Nanobody mutations against a DUF86 domain-containing protein from Cyanophyceae

The binder, a 112-residue nanobody, covers a helical surface of the target and an adjoining loop. The patch is rich in acidic side chains, interspersed with prolines, leucines, lysines and a cysteine.

Target: MNRDKSSLLDIFNAANRVLQFAKGMDKSVLATNEEKQSAILYQIIIIGEATKRLSPEFRSQYPEIPWKDIAGMRDILVHQYDKINATTLWDVVEKDIPELLELLNCLFPDFR

Starting nanobody: EVQLVESGGGLVQAGGSLRLSCVASGIIFRLILMAWYRQPPGNERDWVATILTRRTYYADSVKGRFTVSRDNAKNTLYLQMNSLEPEDTATYYCWDLPNKIWGQGTLVTVSS

Predicted structure:
């Protein structure tokens, strides 16, 4: 079993779950729904941990992917004030997660 | 169908500046999900920058010296190169991630 392939699948699945959990929401609705915030944050943690499991050799083959920023995505959400920053969370959901999926689909079209 | 043409290369003294252009044609472009690479003489292509929706990511060797910008009206991606060093001597390419298309390249020579 290819451990990098398994980690990529975890990233794909967690990113898609973020989009599903946020479906139909806007910034203000997400900001008041702590249950959804926690569920989405958990998926972002999965993305970060799966990214860290990728081998250095694999990551070096794709230098155009910002691996360090992907792995650290959870830190910018939680480190401020011991609470989830809803504005930053919304930016991640609205912009960063769809872009991550687009990057992965472009570079790994045969995956899944 | 998609074509990328780089220009703006030339000979410049160390400490100087150049601005490279990458003109895109074909399918309508958002000028995101693109990258700059460079190929030093006798070496493999090295990653320089990745251009995403919210952020541009730079290789450590160029961070703080190079800046990417875009002009959607002209379908043009720019690479502003400041504080050039002889080690920046290379052929510079833009690369479109979704279509996996390279430009023809533009040569930058930085003299001591």
């Amino acid at each position: 079993m290819n451990r990098d392939k398994s980690s990529l699948l975890d990233i794909f699945n967690a990113a898609n779950r973020v989009l599903q959990f946020a479906k139909g929401m806007d910034k203000s609705v997400l900001a008041t729904n702590e249950e959804k915030q926690s569920a989405i944050l958990y998926q972002i943690i999965i993305i970060g941990e799966a990214t860290k499991r990728l081998s250095p050799e694999f990551r070096s083959q794709y230098p155009e992917i910002p691996w360090k920023d992907i792995a650290g995505m959870r830190d910018i959400l939680v480190h401020q004030y011991d609470k989830i920053n809803a504005t930053t969370l919304w930016d991640v959901v609205e912009k960063d997660i769809p872009e991550l999926l687009e990057l992965l689909n472009c570079l790994f079209p045969d995956f899944r | 169908e998609v074509q990328l043409v780089e220009s703006g290369g030339g000979l410049v003294q160390a400490g100087g500046s150049l601005r490279l252009s990458c003109v895109a044609s074909g399918i309508i472009f958002r000028l995101i999900l693109m990258a700059w690479y460079r190929q030093p003489p006798g070496n493999e292509r090295d990653w320089v920058a990745t251009i995403l929706t919210r952020r541009t990511y730079y290789a450590d060797s160029v961070k703080g010296r190079f800046t990417v910008s875009r002009d959607n009206a002209k379908n043009t991606l720019y690479l502003q190169m400041n504080s050039l060093e002889p080690e920046d001597t290379a052929t510079y390419y833009c690369w479109d991630l979704p279509n996996k298309i390279w430009g023809q390249g533009t040569l930058v020579t930085v003299s001591s």

Numbering is sequential along each chain, with no antibody scheme applied. The target's loop supplies Pro63, Glu64 and Pro66, and its helices supply Asp69 and a stretch from Lys95 to Leu107. In the starting complex, the binder's CDR1 lies by target Glu102 and Leu103, CDR2 spans the loop and the region around Glu99, and CDR3 reaches Cys106 and Leu107. Binder framework residues Tyr37 and Trp47 meet the loop.

All structures and outcomes here are model predictions, and none has been tested by experiment. Each trial mutates the incumbent, meaning the best binder so far, which at first is the starting nanobody.

Trial 1. In terms of predicted binding, R30S/Y57F is neither a gain nor a loss, and the incumbent stays. In CDR1, Ser30 gives up the salt bridge that Arg30 makes with target Glu102. In CDR2, Tyr57 lies against target Pro66 and Asp69, whereas Phe57, lacking the hydroxyl, meets Glu64, Ile65 and Pro66. Binder Arg55 picks up Asp69, and binder Trp95 leaves Glu64. The salt bridge and hydroxyl look dispensable, though opposing effects could cancel.

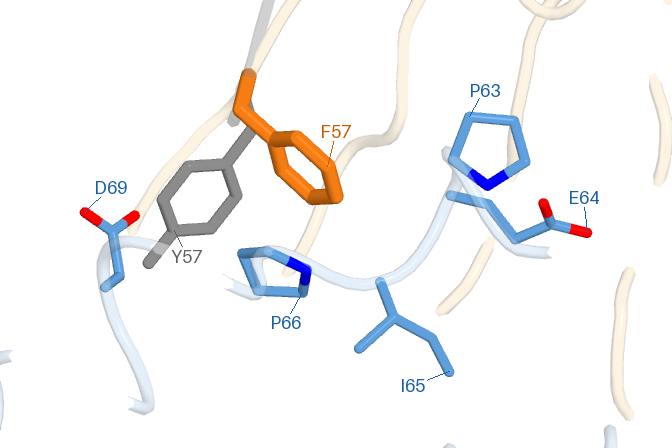
Y57F near target Glu64, Ile65, Pro66 and Asp69, with the old side chain gray, the new one orange and target residues blue. Here and below, any dashes link polar atoms that lie close in one sampled model; only those that persist from model to model count as bonds in the text.

Trial 2. Next to the incumbent, the L33I/L52G variant is predicted to bind worse. Ile33 in CDR1 keeps the leucine's contacts with target Glu102 and Leu103. In CDR2, Leu52 rests against target Glu99, which Gly52 only grazes, and binder Trp95 again leaves Glu64. Removing the side chain at 52 is the likelier cost, but the pair does not isolate it.

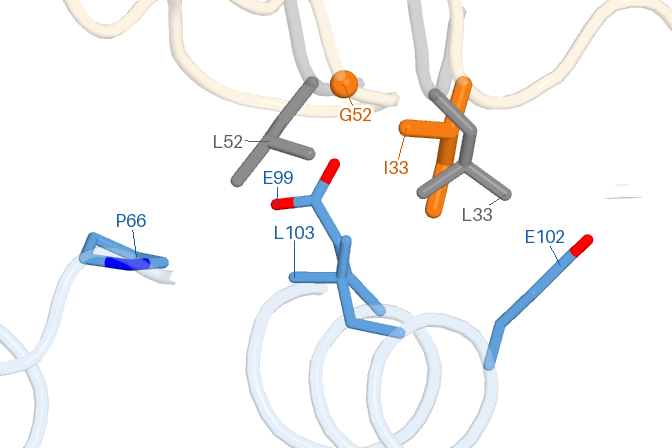
L33I/L52G with target Glu99, Glu102 and Leu103.

Trial 3. Modelling suggests that, upon T53F/Y57D, the binder loses much of its affinity. No reliable complex emerges, so only the old contacts offer clues. Thr53 in CDR2 hydrogen-bonds to target Glu99 through both backbone and side chain, and phenylalanine has no hydroxyl to offer. Asp57 would replace a ring on target Pro66 with a negative charge near Asp69. Either could be harmful.

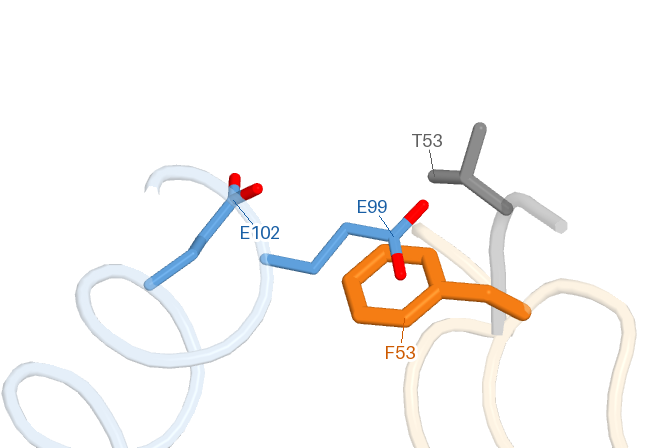
The site of T53F, by target Glu99 and Glu102.

Trial 4. Versus the incumbent, the T50H/K100I variant is probably a much weaker binder, and the model cannot place it with confidence. Thr50 in CDR2 hydrogen-bonds to the backbone of target Glu64, a short reach that a bulkier histidine may not reproduce. Lys100 in CDR3 only brushes target Cys106, Leu107 and Pro109, which makes position 50 the stronger suspect.

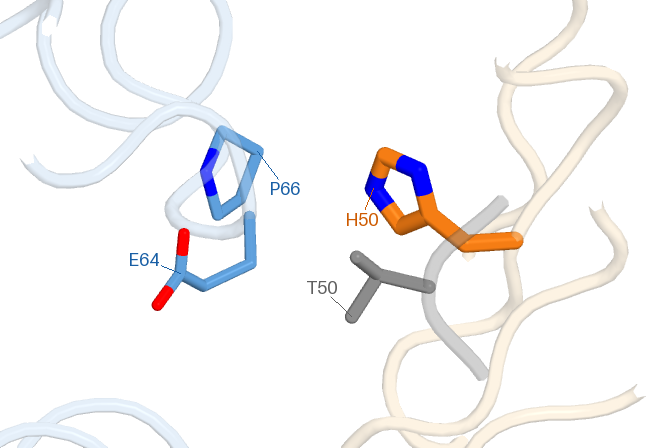
The site of T50H, by target Glu64 and Pro66.

Trial 5. For predicted binding, L52R/R54N is a large step backward, leaving no dependable docked structure. In CDR2, Arg54 lies along target Lys95 and forms a salt bridge with Asp96, which the short, neutral asparagine cannot make. Arg52 might seem suited to target Glu99, but it trades the compact, nonpolar leucine for a long, charged chain. The two effects cannot be separated.

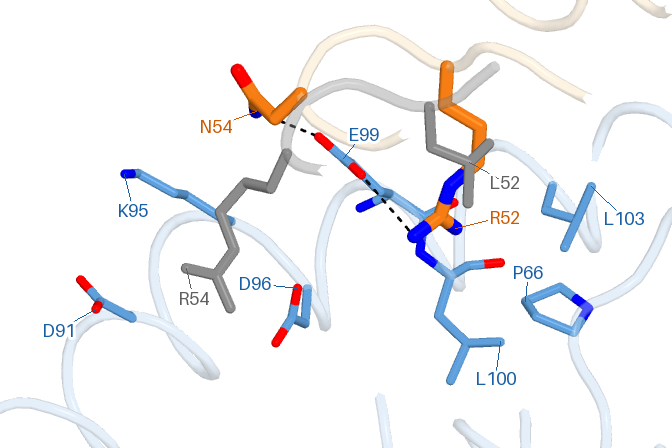
The sites of L52R/R54N, among target Lys95, Asp96, Glu99 and Leu103.

Trial 6. Compared with the incumbent, the L52W/Y57D variant binds worse in the model. Trp52 spreads beyond target Glu99 to Pro66, Ile70, Leu100 and Leu103. Binder Ile32 gains target Glu102, and binder Leu33 gains Glu64 and Ile65. However, Asp57 loses the tyrosine's hold on Pro66 and Asp69, and binder Arg54 slips off Lys95. The broader contact does not rescue the pair, perhaps because Asp57 is repelled by the acidic surface or the indole crowds its neighbours.

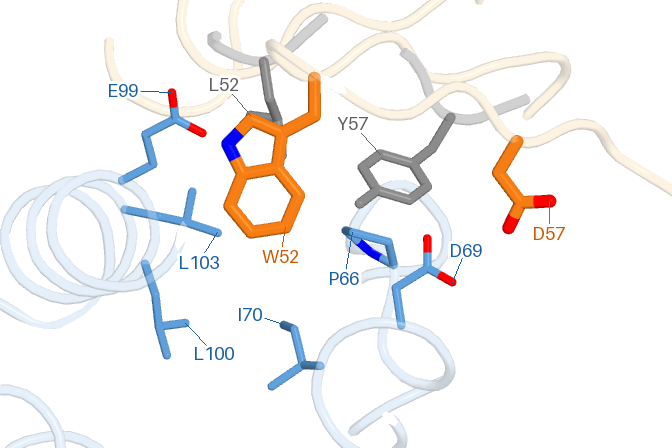
L52W/Y57D with target Pro66, Asp69, Ile70, Glu99, Leu100 and Leu103.

Trial 7. With F29S/L52F, the binder is computed to lose a great deal of affinity, and its placement becomes uncertain. Phe29 in CDR1 has no lasting contact with the target, though serine there might alter the loop's shape. Phe52 puts a rigid ring where leucine meets target Glu99. Since the larger tryptophan still docks in trial 6, size alone is a poor explanation, and the contacts leave this result open.

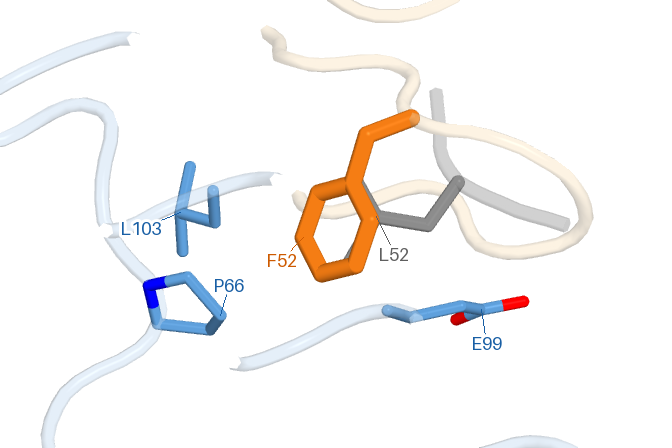
The site of L52F, by target Pro66, Glu99 and Leu103.

Trial 8. Against the incumbent, L33K/R55G probably gives the weaker binder. Lys33 forms a salt bridge with target Glu102 and touches Glu99, but abandons Leu103. Gly55 in CDR2 loses the arginine's faint contact with target Asp96. The binder shifts, making new contacts with target Lys95, Asp96 and Cys106 while binder Thr50 loses its hydrogen bond, Arg54 leaves Lys95 and Trp95 leaves Glu64. The new charge pair apparently fails to repay the disturbance.

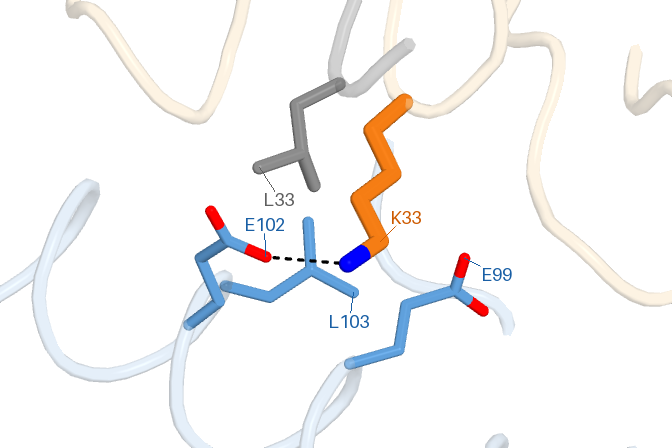
L33K with target Glu99, Glu102 and Leu103.

Trial 9. In terms of expected binding, L33G/T50Q is a major step backward, and no convincing complex is found. Gly33 removes the side chain that covers target Glu102 and Leu103. Gln50 can still donate a hydrogen bond, but is probably too long to meet the backbone of target Glu64 as threonine does. Both mutations disturb established contacts, so neither can take the blame alone.

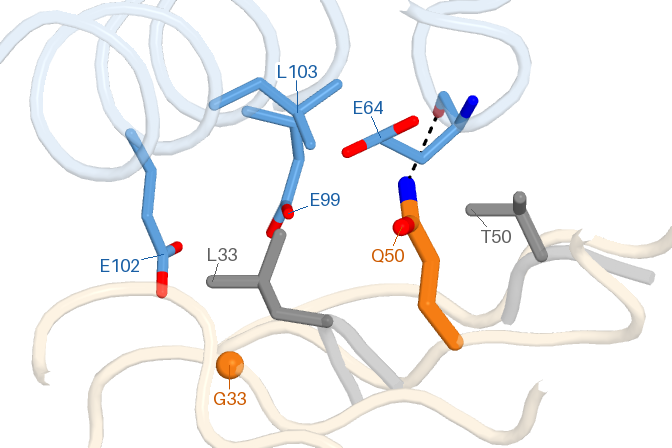
The sites of L33G/T50Q, by target Glu64, Glu102 and Leu103.

Trial 10. Next to the incumbent, the I28T/R30D variant is predicted to bind about equally well, and it is not kept. Position 28 in CDR1 stays clear of the target with either side chain. Asp30 reverses the charge and loses the salt bridge to target Glu102. Together with trial 1, this suggests that the bridge adds little, as is common for charge pairs exposed to water.

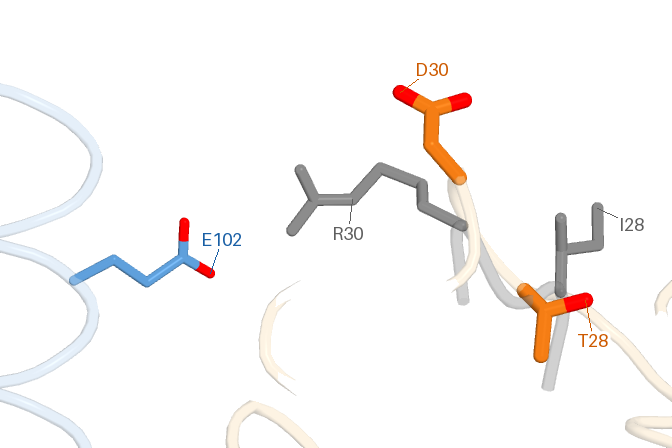
I28T/R30D with target Glu102.

Trial 11. Modelling indicates that, upon L33G/K100Y, the binder loses affinity heavily, with no trustworthy binding geometry. Tyr100 replaces a lysine that only skims target Cys106, Leu107 and Pro109, while Gly33 again strips the cover from Glu102 and Leu103. L33G has now fared badly with different partners, which points toward Leu33, although both variants at position 100 have fared badly too.

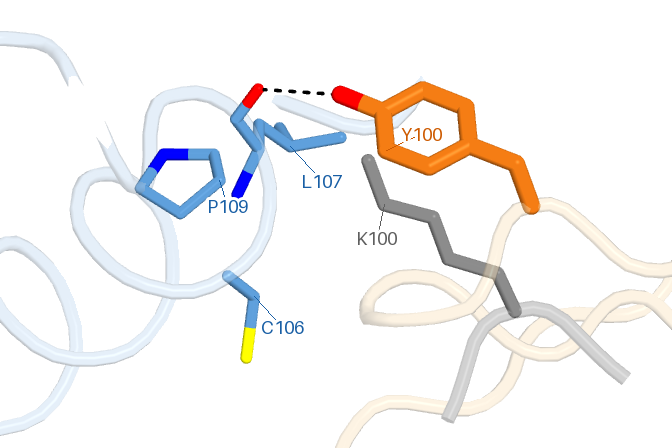
The site of K100Y, by target Cys106, Leu107 and Pro109.

Trial 12. Versus the incumbent, the R54Y/R55S variant is probably the stronger binder, and it becomes the new incumbent. Tyr54 gives up the salt bridge to target Asp96, but lies against Lys95 and Glu99 and hydrogen-bonds to Glu99 through its backbone. Ser55, replacing an arginine that scarcely reaches Asp96, bonds to Glu99 through both backbone and hydroxyl. Binder Trp95 leaves target Glu64. Although two positive charges disappear, close hydrogen bonding around the carboxylate seems to suit this site better.

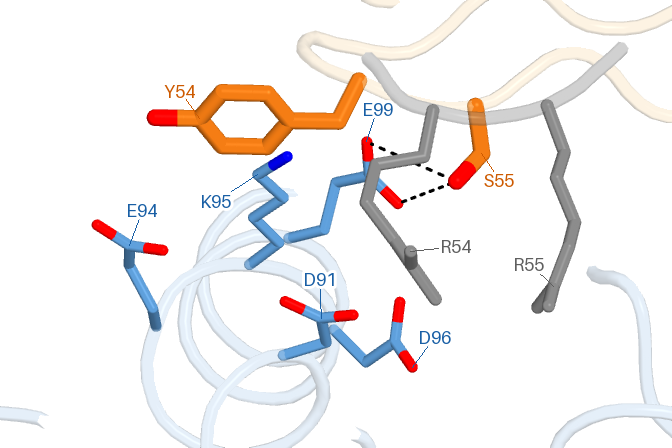
R54Y/R55S with target Lys95, Asp96 and Glu99.

Trial 13. For predicted binding, Y54H/S55E is a large step back from the new incumbent. His54 preserves the tyrosine's contacts with target Lys95 and Glu99. Glu55 loses the serine's hydrogen bonds and brings a negative charge close to target Asp96. Binder Thr53 gains contact with Glu99 but loses a hydrogen bond to Glu102, and binder Leu33 and Leu52 both leave Leu103. The glutamate is the more plausible cause.

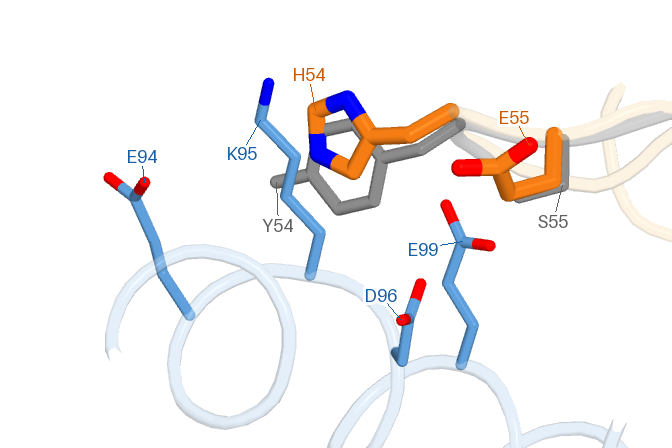
Y54H/S55E with target Lys95, Asp96 and Glu99.

Trial 14. Beside the incumbent, the T50Y/Y57R variant is expected to bind far worse, and the model settles on no clear arrangement. Arg57 could in principle pair with target Asp69, but it removes the ring from Pro66. Tyr50 puts a bulky group where threonine bonds to the backbone of target Glu64. Histidine, glutamine and tyrosine at 50 all accompany the same collapse, suggesting limited room.

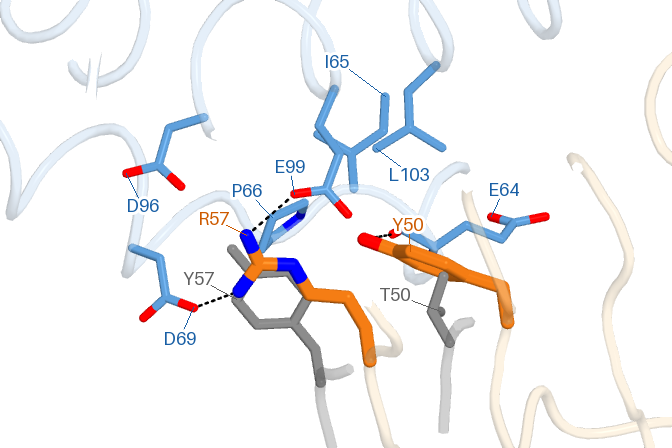
The sites of T50Y/Y57R, by target Glu64, Pro66 and Asp69.

Trial 15. Upon F29H/Y57H, the modelled binder gains affinity, and both mutations carry forward. His57 keeps a ring against target Pro66 and adds a hydrogen bond to Asp69, while binder Tyr37 loses a contact with Pro63. His29, like the phenylalanine before it, stays off the target. The new bond is the natural explanation, though an indirect effect through CDR1 remains possible.

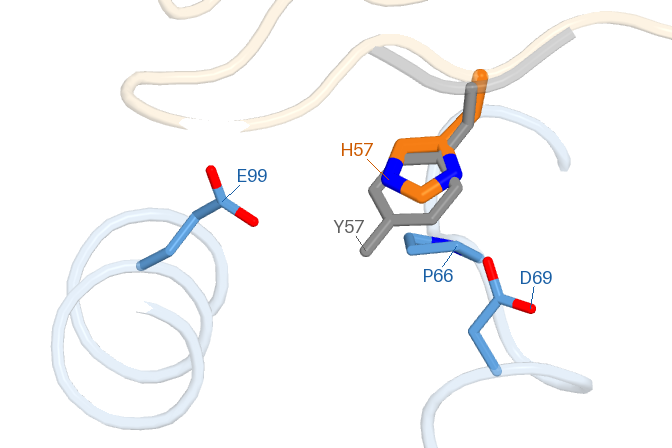
Y57H with target Pro66 and Asp69.

Trial 16. Versus the incumbent, the S55P/P98F variant is probably much the weaker binder. Proline has neither a backbone NH nor a hydroxyl, so Pro55 loses the serine's bonds to target Glu99. Phe98 in CDR3 touches target Cys106, as the proline does. The binder moves: its Leu52 trades target Leu103 for Pro66, Thr53 trades Glu102 for Glu99, His57 bonds to the Pro63 backbone, and Tyr54 loses its backbone bond to Glu99. Disruption around Glu99 is the likeliest cost.

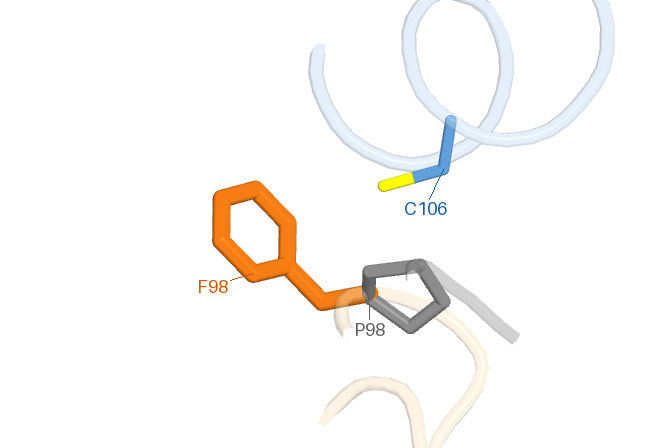
P98F with target Cys106.

Trial 17. In terms of predicted binding, I32T/L97M is an improvement, and it becomes the incumbent. Thr32 in CDR1 only grazes target Glu102, as the isoleucine does. In CDR3, Leu97 contacts target Leu107, whereas the longer, flexible Met97 also reaches Glu64 and Leu103. Binder Leu33 additionally meets Cys106. Fuller coverage of this nonpolar patch probably explains the gain, although L97M is not tested alone.

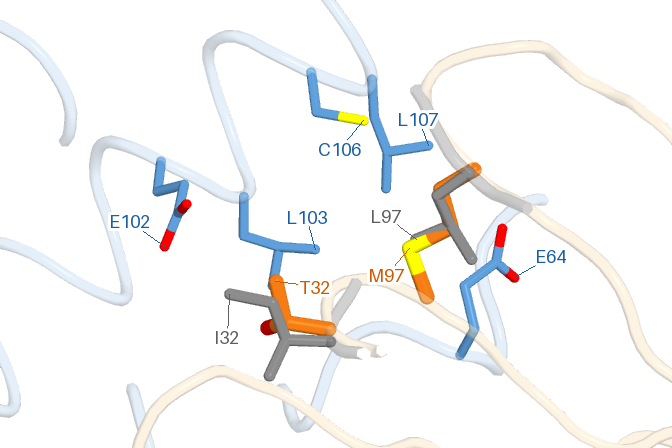
I32T/L97M with target Glu64, Glu102, Leu103, Cys106 and Leu107.

Trial 18. Next to the incumbent, the T32A/Y54G variant is computed to bind worse. Ala32 loses an already marginal contact with target Glu102. Gly54 makes backbone hydrogen bonds to target Lys95 and Glu99 but has no ring to lay against them, and binder Thr53 loses its backbone bond to Glu99. Backbone bonding alone does not seem to replace the side chain at 54.

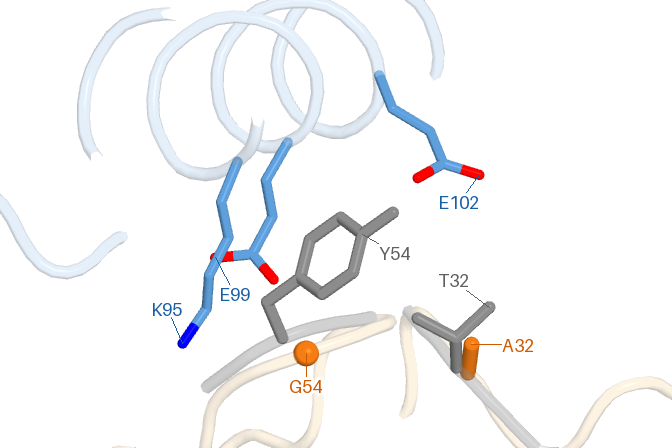
T32A/Y54G with target Lys95, Glu99 and Glu102.

The best design overall is the incumbent from trial 17, carrying F29H/I32T/R54Y/R55S/Y57H/L97M. It is predicted to bind far better than the starting nanobody, and its interface is modelled with confidence.

Final nanobody: EVQLVESGGGLVQAGGSLRLSCVASGIIHRLTLMAWYRQPPGNERDWVATILTYSTHYADSVKGRFTVSRDNAKNTLYLQMNSLEPEDTATYYCWDMPNKIWGQGTLVTVSS

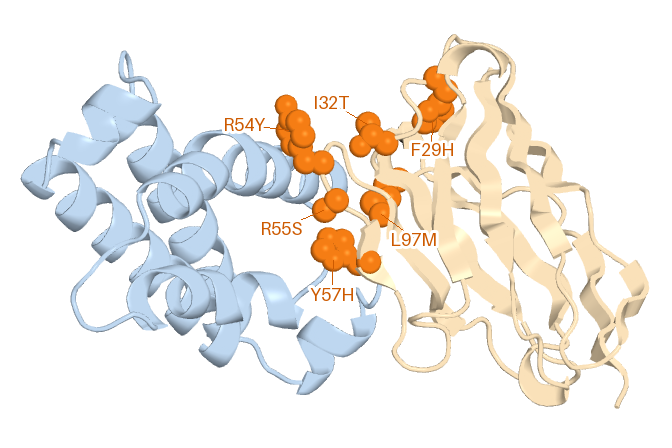
The whole final complex, with the target pale blue, the binder pale orange and side chains that differ from the start as orange spheres.

Because every trial pairs two mutations, preferences at single positions remain inferences. The predictions favor surrounding target Glu99 with hydrogen-bond donors from CDR2: the backbone of binder residues 53 to 55 and the hydroxyl of Ser55. Binder Thr53 also bonds to target Glu102, and a tyrosine at 54 covers Lys95 and Glu99.

At the target's loop, they favor a small hydroxyl-bearing residue at binder position 50 for the Glu64 backbone, alongside framework Tyr37 and Trp47. Position 57 suits a ring on target Pro66, preferably a histidine that can also bond to Asp69. Over target Leu103, Cys106 and Leu107, they favor nonpolar side chains of moderate size: binder Leu33, Leu52, Met97 and Pro98.

The predictions argue against larger residues at binder position 50, glycine at 33, 52 or 54, aromatic residues or arginine at 52, proline at 55, and acidic residues at 55 or 57. Positive charge is no shortcut on this acidic surface, since the salt bridge from binder Arg30 appears dispensable and the variant that trades Arg54 and Arg55 for neutral hydrogen-bonding residues is predicted to bind better.